# Mutating a nanobody against a DUF86 domain-containing protein

Target, a DUF86 domain-containing protein from unclassified Betaproteobacteria: MVDRDVVLRKSEAIEHHTSRLRDKMPVQAAALEANESLLNDVCFDLLQAVQACIDLAVHACTHEALGVPSSPSTAFALLANHGVIEAPLADRLSRAAGLRNIIVHRYTDLAASKLADAINAGLTDLDDFAAALRARAGTRHAQ

Starting nanobody, numbered sequentially along the chain: QVQLQESGGGLVQPGGSLRLSCAASGTHSGFLSAGWYRQAPGKERELVASISFGDKIKYAESVEGRFTISRDNVKNTLYLQMNSLKPEDTAMYYCRDELIDSWGQGTQVTVSS

Predicted complex (target, then binder):
Amino acid sequence: MVDRDVVLRKSEAIEHHTSRLRDKMPVQAAALEANESLLNDVCFDLLQAVQACIDLAVHACTHEALGVPSSPSTAFALLANHGVIEAPLADRLSRAAGLRNIIVHRYTDLAASKLADAINAGLTDLDDFAAALRARAGTRHAQ
Amino acid sequence: QVQLQESGGGLVQPGGSLRLSCAASGTHSGFLSAGWYRQAPGKERELVASISFGDKIKYAESVEGRFTISRDNVKNTLYLQMNSLKPEDTAMYYCRDELIDSWGQGTQVTVSS
């Protein structure tokens, strides 16, 4: 069973950072190219939101006994295989984990236009994941 | 440094099929935003197909309905299934990781009657 307090805390972290990103939407490539401080801020919020999603996914896999994930992608796939989230969402979250890795390791190589596209396309997925895990914690807690 | 390696090109008759693969090694994005491009002799390099982070797919008009782009983020591989090949499809085909603007070396596709 997922720990309700962990789910709420991680969901709040996700929503805090996605809220900050949403205040900047639509994220425009030209703005990121012209303003390094904005680029850094956007990357930080994205990094934090995605990391919180990864942590929550691993927590759920462990506490629901769904398997031991070897990677973020495996964690999301396990959740999908057990009906916690839909498979298309798991695939998109796995790509978000990949984007987080590029931010951490290849920051100077990022194409601003493609980063902007990713944020604008993927921001809702992070909120949807948080909502799905919160609903699961509420449902299983009531039972 | 990321390195992209295309494979699957070759000589094929009109109407035939080929499947191109692009494998990434080194530090890479896993084809989170990626595309296939082609360049025929004497022509400029042109987009053939692209897939965005959000799974938005775009095809050149000349290949739509015949070609299919796909990716496997677990294997870090980008694919281009090419069906109903025509002589006009003869070109060097390149994969591109668009997030970090990295290109492969190319694989030749030749469609000849």
């Amino acid at each position: 069973m997922v720990d309700r307090d962990v789910v709420l805390r991680k969901s709040e972290a996700i929503e805090h950072h996605t809220s900050r990103l949403r205040d900047k939407m639509p994220v425009q490539a030209a703005a990121l190219e012209a303003n390094e401080s904005l680029l850094n801020d956007v990357c930080f919020d994205l990094l934090q939101a995605v990391q919180a999603c990864i942590d929550l996914a691993v927590h759920a896999c462990t506490h629901e006994a769904l398997g031991v994930p070897s990677s973020p992608s495996t964690a999301f796939a396990l959740l999908a295989n057990h009906g916690v989230i839909e498979a298309p969402l798991a695939d998109r979250l796995s790509r978000a984990a990949g984007l987080r890795n590029i931010i951490v390791h290849r920051y100077t190589d990022l194409a601003a236009s493609k980063l902007a596209d990713a944020i604008n396309a993927g921001l809702t997925d992070l909120d949807d994941f948080a909502a799905a895990l919160r609903a699961r914690a509420g449902t299983r807690h009531a039972q | 440094q990321v390195q992209l390696q295309e494979s699957g090109g070759g000589l094929v008759q009109p109407g035939g099929s080929l499947r191109l693969s692009c494998a990434a090694s080194g530090t890479h994005s896993g084809f989170l935003s990626a595309g296939w491009y082609r360049q025929a002799p004497g022509k400029e390099r042109e987009l053939v197909a692209s897939i965005s982070f959000g799974d938005k797919i775009k095809y050149a008009e000349s290949v739509e309905g015949r070609f299919t782009i796909s990716r496997d983020n677990v294997k870090n591989t980008l694919y281009l299934q090419m069906n109903s090949l025509k002589p006009e499809d003869t070109a060097m085909y390149y994969c591109r990781d668009e997030l970090i603007d990295s290109w492969g070396q190319g694989t030749q596709v030749t469609v000849s009657s």

None of these binders was made or assayed; every structure and binding effect is a prediction.

Design 1. The CDR1 mutation T27Y left predicted binding essentially unchanged from the starting nanobody, which remained the reference, the best design so far. Binder Thr27 had rested against target Arg106 and shared a backbone hydrogen bond with it. The tyrosine instead hydrogen-bonded to target Asn101, while binder Ser29 picked up target Gly98. The gains apparently offset the losses.

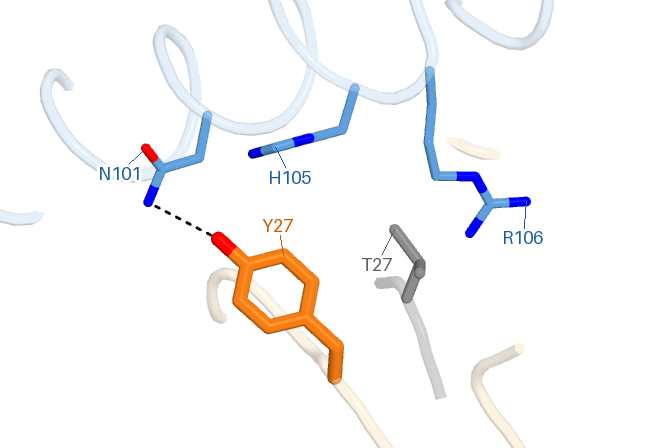
T27Y near target Asn101, His105 and Arg106, with the old side chain gray, the new one orange and the target's residues blue. Only one of the repeated predictions is pictured each time, with dashes for its possible hydrogen bonds; only those that persist from model to model count as bonds in the text.

Design 2. S29A, also in CDR1, was expected neither to help nor to hurt, and was not kept. Alanine preserved the serine's contact with target Ile102 and added Gly98, suggesting that the hydroxyl was dispensable. Elsewhere, binder Asn73 gained a hydrogen bond to target Asp91, but binder Asp55 came close to that same negative charge, and binder Thr27 lost its backbone hydrogen bond.

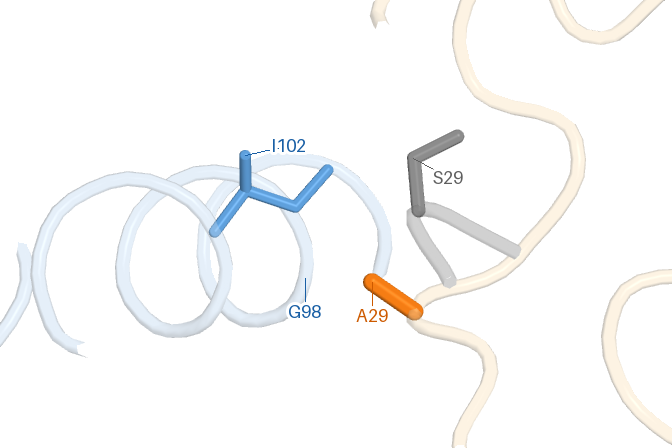
S29A beside target Gly98 and Ile102.

Design 3. With L32F in CDR1, the modelled interface improved, and this design became the reference. The leucine had lain against Arg95, Gly98 and Leu99 on a target helix. Phenylalanine held on to Arg95 and Leu99 and reached Lys114 and Ala118 on another helical stretch. The larger ring probably bridged the two better, outweighing the loss of Gly98 and of binder Phe53's contact with target Ala96.

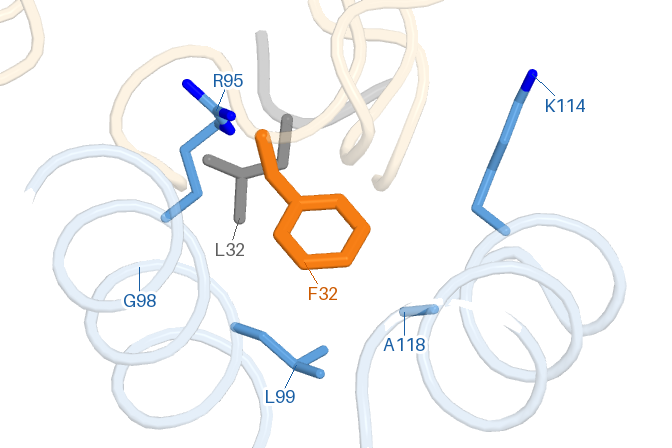
L32F among target Arg95, Gly98, Leu99, Lys114 and Ala118.

Design 4. F53M in CDR2 made the nanobody far less likely to bind, by the model, and was discarded. Binder Phe53 had contacted target Arg92, Arg95 and Ala118, with a backbone hydrogen bond to Arg95. With methionine, the binder could not be placed reliably. Methionine is also hydrophobic, so the ring's flat, rigid shape may have mattered.

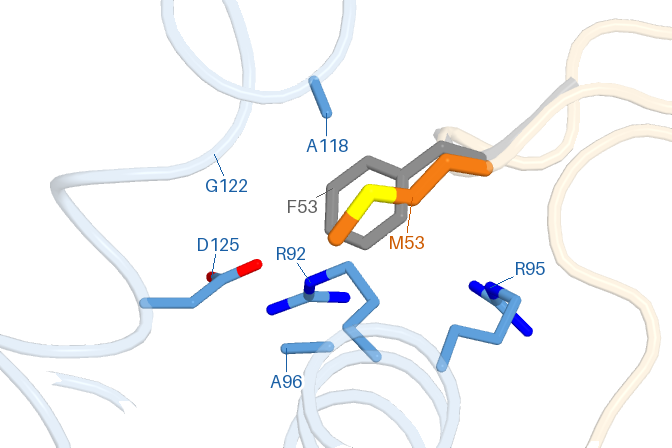
F53M with target Arg92, Arg95, Ala96, Ala118 and Gly122.

Design 5. Predicted binding was sharply reduced by L99E in CDR3, so the reference stood. Binder Leu99 had nestled against the target's Leu99, Ile102 and Leu110, its backbone hydrogen-bonded to that of target Ala111. The glutamate variant had no dependable binding mode. Stripping water from a carboxylate beside such nonpolar residues would likely be costly.

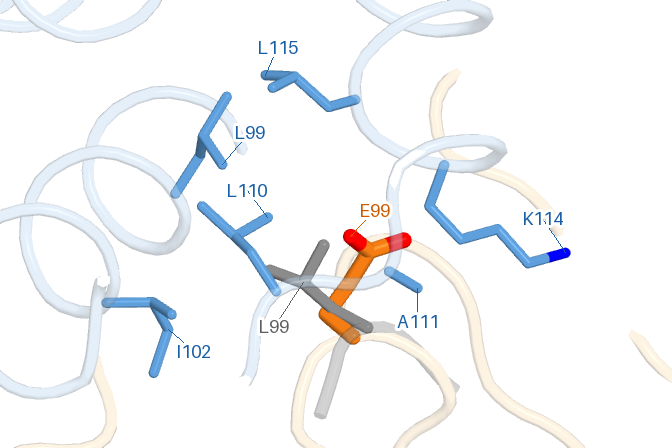
L99E laid onto the reference pose, near target Leu99, Ile102, Leu110 and Ala111.

Design 6. T27E made no appreciable difference to predicted binding and was not carried forward. Glutamate touched target His105 and Arg106, as threonine did in the reference. No salt bridge appeared: placing an acid next to an arginine does not ensure that they pair.

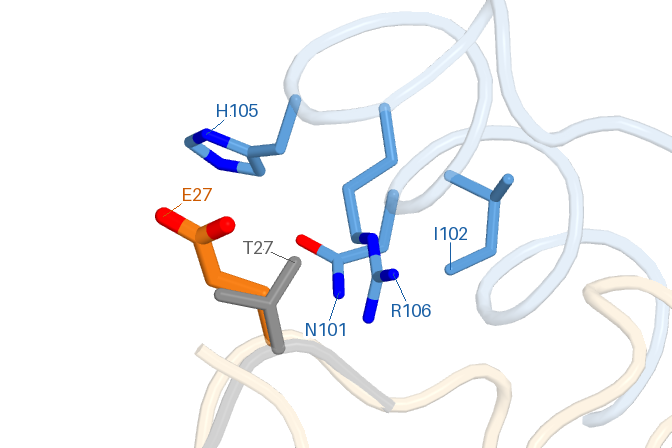
T27E beside target Asn101, Ile102, His105 and Arg106.

Design 7. L99W was expected to hurt badly, and was set aside. The leucine's hydrophobic contacts and backbone bond to target Ala111 gave way to a complex too uncertain to interpret. Tryptophan is largely nonpolar, but its double ring may have been too bulky for this part of the interface.

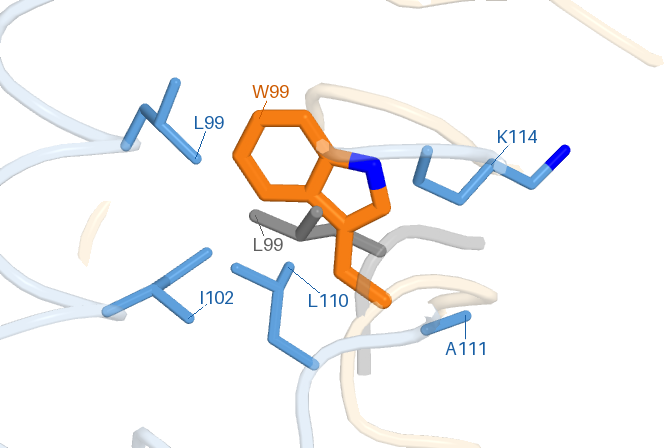
L99W with target Leu99, Ile102, Leu110, Ala111 and Lys114.

Design 8. L99P improved predicted binding and joined L32F in the reference. Proline gave up the leucine's contacts with target Leu99, Ile102 and Leu110, kept the backbone bond to Ala111, and leaned on Lys114. Binder Phe32 exchanged target Ala118 for Gly98, and binder Phe53 regained target Ala96. Because proline restricts the backbone, it may have held CDR3 in a shape suited to the Ala111 bond, compensating for the lost hydrophobic packing.

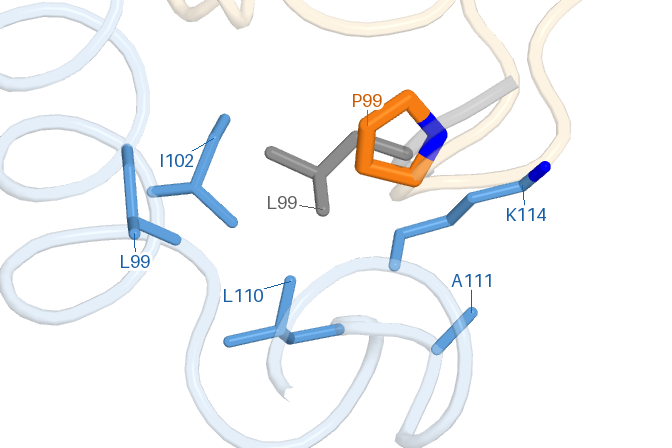
L99P with target Leu99, Ile102, Leu110, Ala111 and Lys114.

Design 9. The modelled interface deteriorated severely with F53K, which was dropped. In the reference, the binder's ring lay against target Arg95, Ala96, Ala118 and Gly122, whereas the lysine variant found no convincing placement. Alanine and glycine offer little to a charged group, and Arg95 could have repelled it.

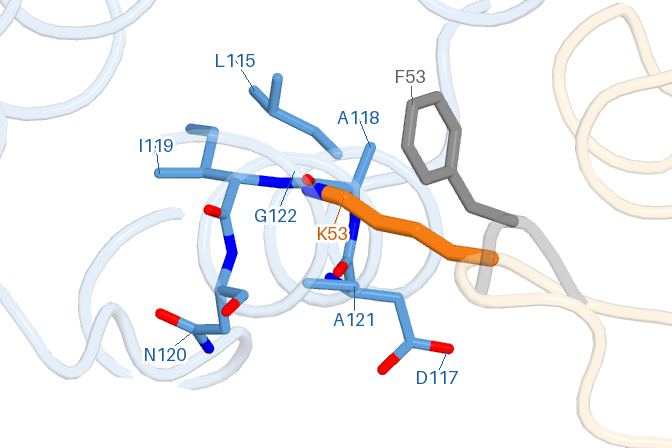
F53K superposed on the reference pose, near target Asp117, Ala118, Ala121 and Gly122.

Design 10. P99D left the binder much less likely to bind, by the model, so proline stayed. Neither the bond to target Ala111 nor the contact with Lys114 could be confirmed, since the binder's position became uncertain. Aspartate, like glutamate, probably brought charge too near the target's hydrophobic residues, despite the nearby lysine.

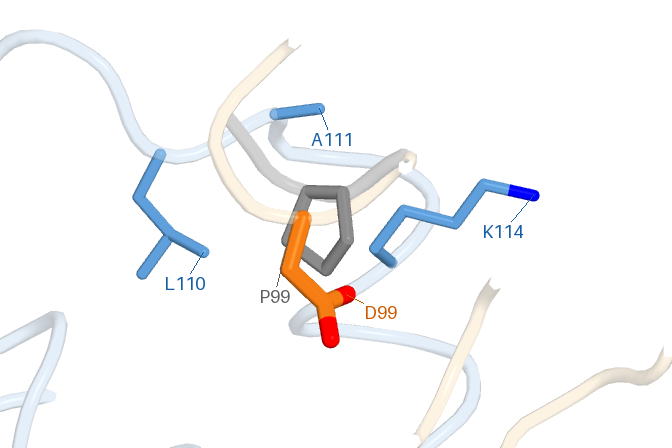
P99D overlaid on the reference pose, beside target Leu110, Ala111 and Lys114.

Design 11. S33F in CDR1 was expected to help, and entered the reference alongside L32F and L99P. The serine had touched and hydrogen-bonded to target Lys114; phenylalanine lay against both Lys114 and Asp117. Binder Phe32 recovered target Ala118, while binder Glu98 lost its salt bridge to Lys114. Lysine carries a long hydrocarbon stem, and broader packing there plausibly outweighed polar interactions that must compete with water.

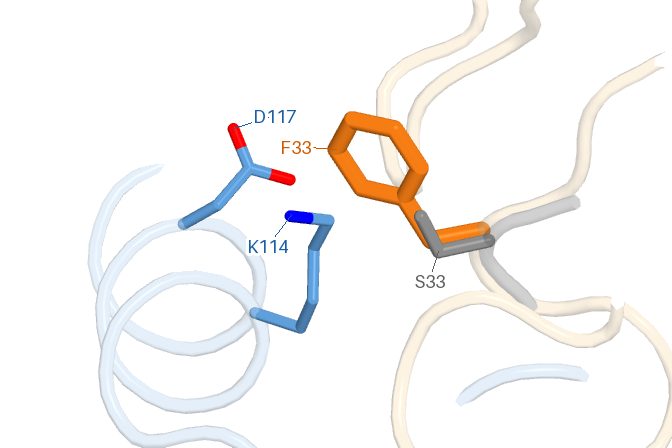
S33F beside target Lys114 and Asp117.

Design 12. H28E in CDR1 greatly reduced predicted binding and was rejected. Binder His28 had made a backbone hydrogen bond to target Asn101, but glutamate made no lasting contact, and the nanobody shifted. Binder Thr27, Ser29 and Phe32 lost target Arg106, Ile102 and Lys114, respectively. Binder Phe32 gained target Ile102 and binder Phe53 gained target Leu99, while framework Asp72 approached the like-charged target Asp91. The contacts do not reveal what triggered the shift.

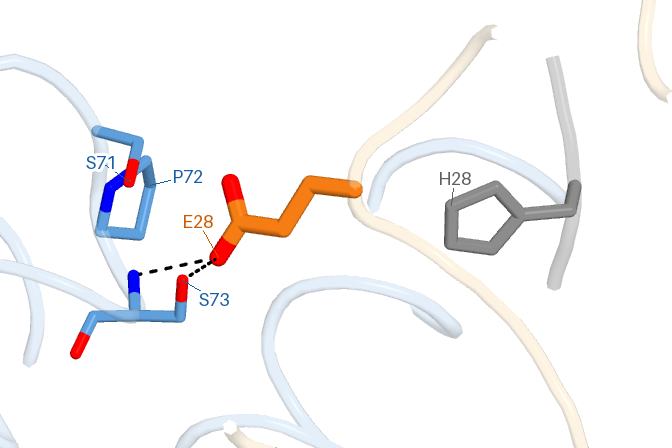
H28E with the old binder laid onto the new pose, near target Ser71, Pro72 and Ser73.

Design 13. With S52H in CDR2, the modelled interface deteriorated markedly, and the reference was retained. Binder Ser52 had only grazed target Asp117, yet histidine left the nanobody without a credible position. So slight a contact does not explain the result, though a larger side chain might have crowded the target or displaced the adjacent binder Phe53.

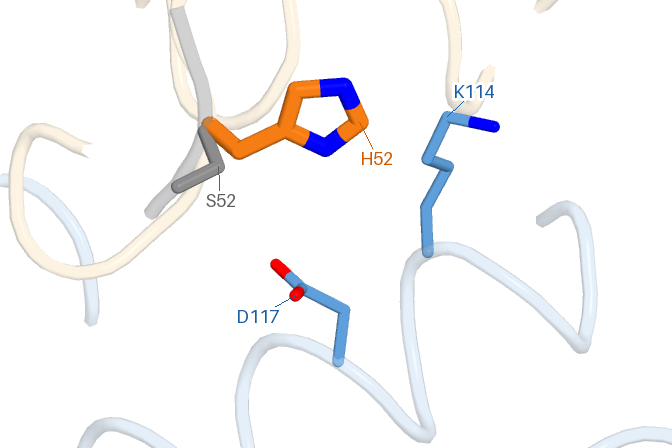
S52H placed on the reference pose, beside target Lys114 and Asp117.

Design 14. F53Q was expected to hurt substantially and was not adopted. Phenylalanine's packing against target Arg95, Ala96, Ala118 and Gly122 was replaced by no well-defined complex. Nonpolar, charged and neutral polar replacements had now fared alike, pointing to the missing aromatic ring as the likely common cause.

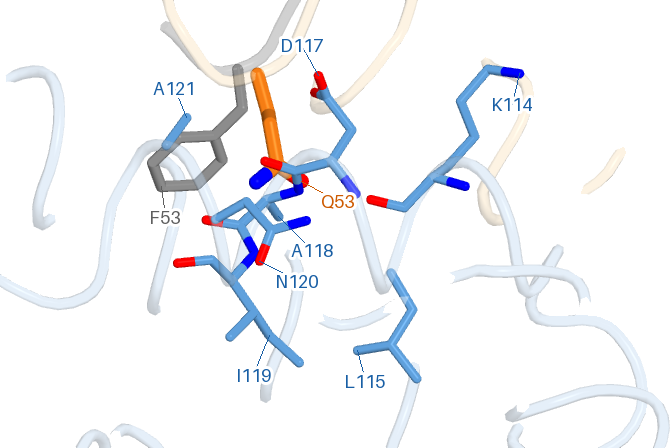
F53Q laid onto the reference pose, near target Lys114, Asp117, Ala118 and Ala121.

Design 15. By the model, P99I made binding far less likely, and the reference kept its proline. Where proline had bonded to target Ala111 and touched Lys114, isoleucine yielded no trustworthy arrangement. Leucine had been tolerated in earlier references, so size and hydrophobicity seem insufficient explanations. Isoleucine's branch next to the backbone may have disfavored the loop shape needed here.

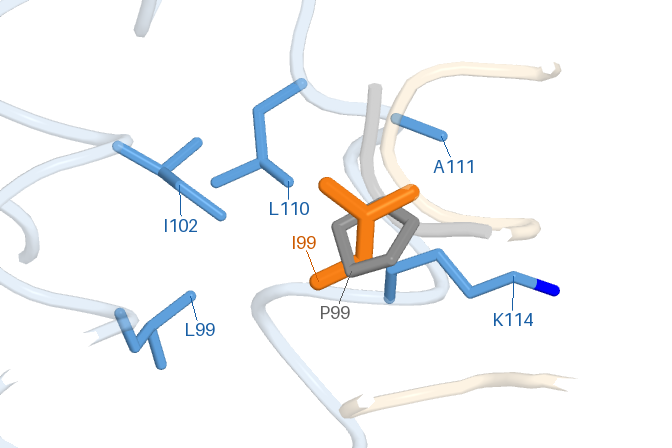
P99I with target Leu99, Ile102, Leu110, Ala111 and Lys114.

The best overall was design 11, which combined L32F, S33F and L99P. Its predicted binding was greatly improved over the starting nanobody, and its interface was modelled with confidence.

Final sequence: QVQLQESGGGLVQPGGSLRLSCAASGTHSGFFFAGWYRQAPGKERELVASISFGDKIKYAESVEGRFTISRDNVKNTLYLQMNSLKPEDTAMYYCRDEPIDSWGQGTQVTVSS

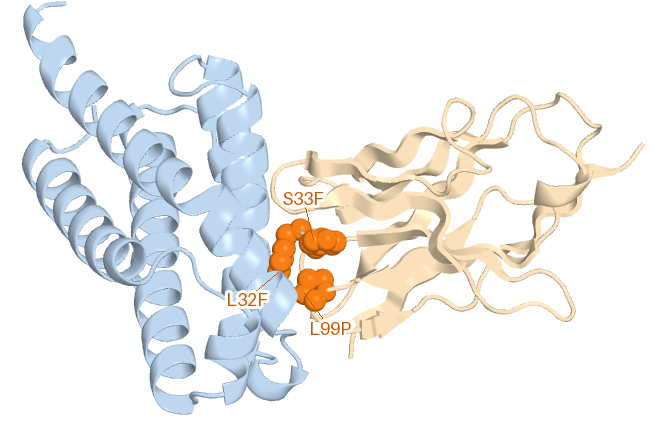
The whole final complex, with the target pale blue, the binder pale orange and the side chains that differ from the start as orange spheres.

Against this target, the predictions favored aromatic rings laid over its helices: binder Phe32 spanning target Arg95, Leu99, Lys114 and Ala118, binder Phe33 against target Lys114 and Asp117, and binder Phe53 over target Arg95, Ala96, Ala118 and Gly122. At binder position 99 they favored proline, then leucine, both of which kept the backbone bond to target Ala111. Binder His28 supplied another backbone bond, to target Asn101. Binder Asp55 formed a salt bridge with target Arg95, and binder Ile100 met target Ile102, Arg106 and Asp109, although neither position was varied.

The predictions disfavored flexible replacements for the ring at binder position 53; acidic, very bulky or beta-branched residues at 99; glutamate at 28; and histidine in place of the small Ser52. The mutations tried at 27 and 29 mattered little. Although the target site was rich in positive charge, no added acid improved predicted binding, and the gains appeared to come from shape, packing and backbone geometry.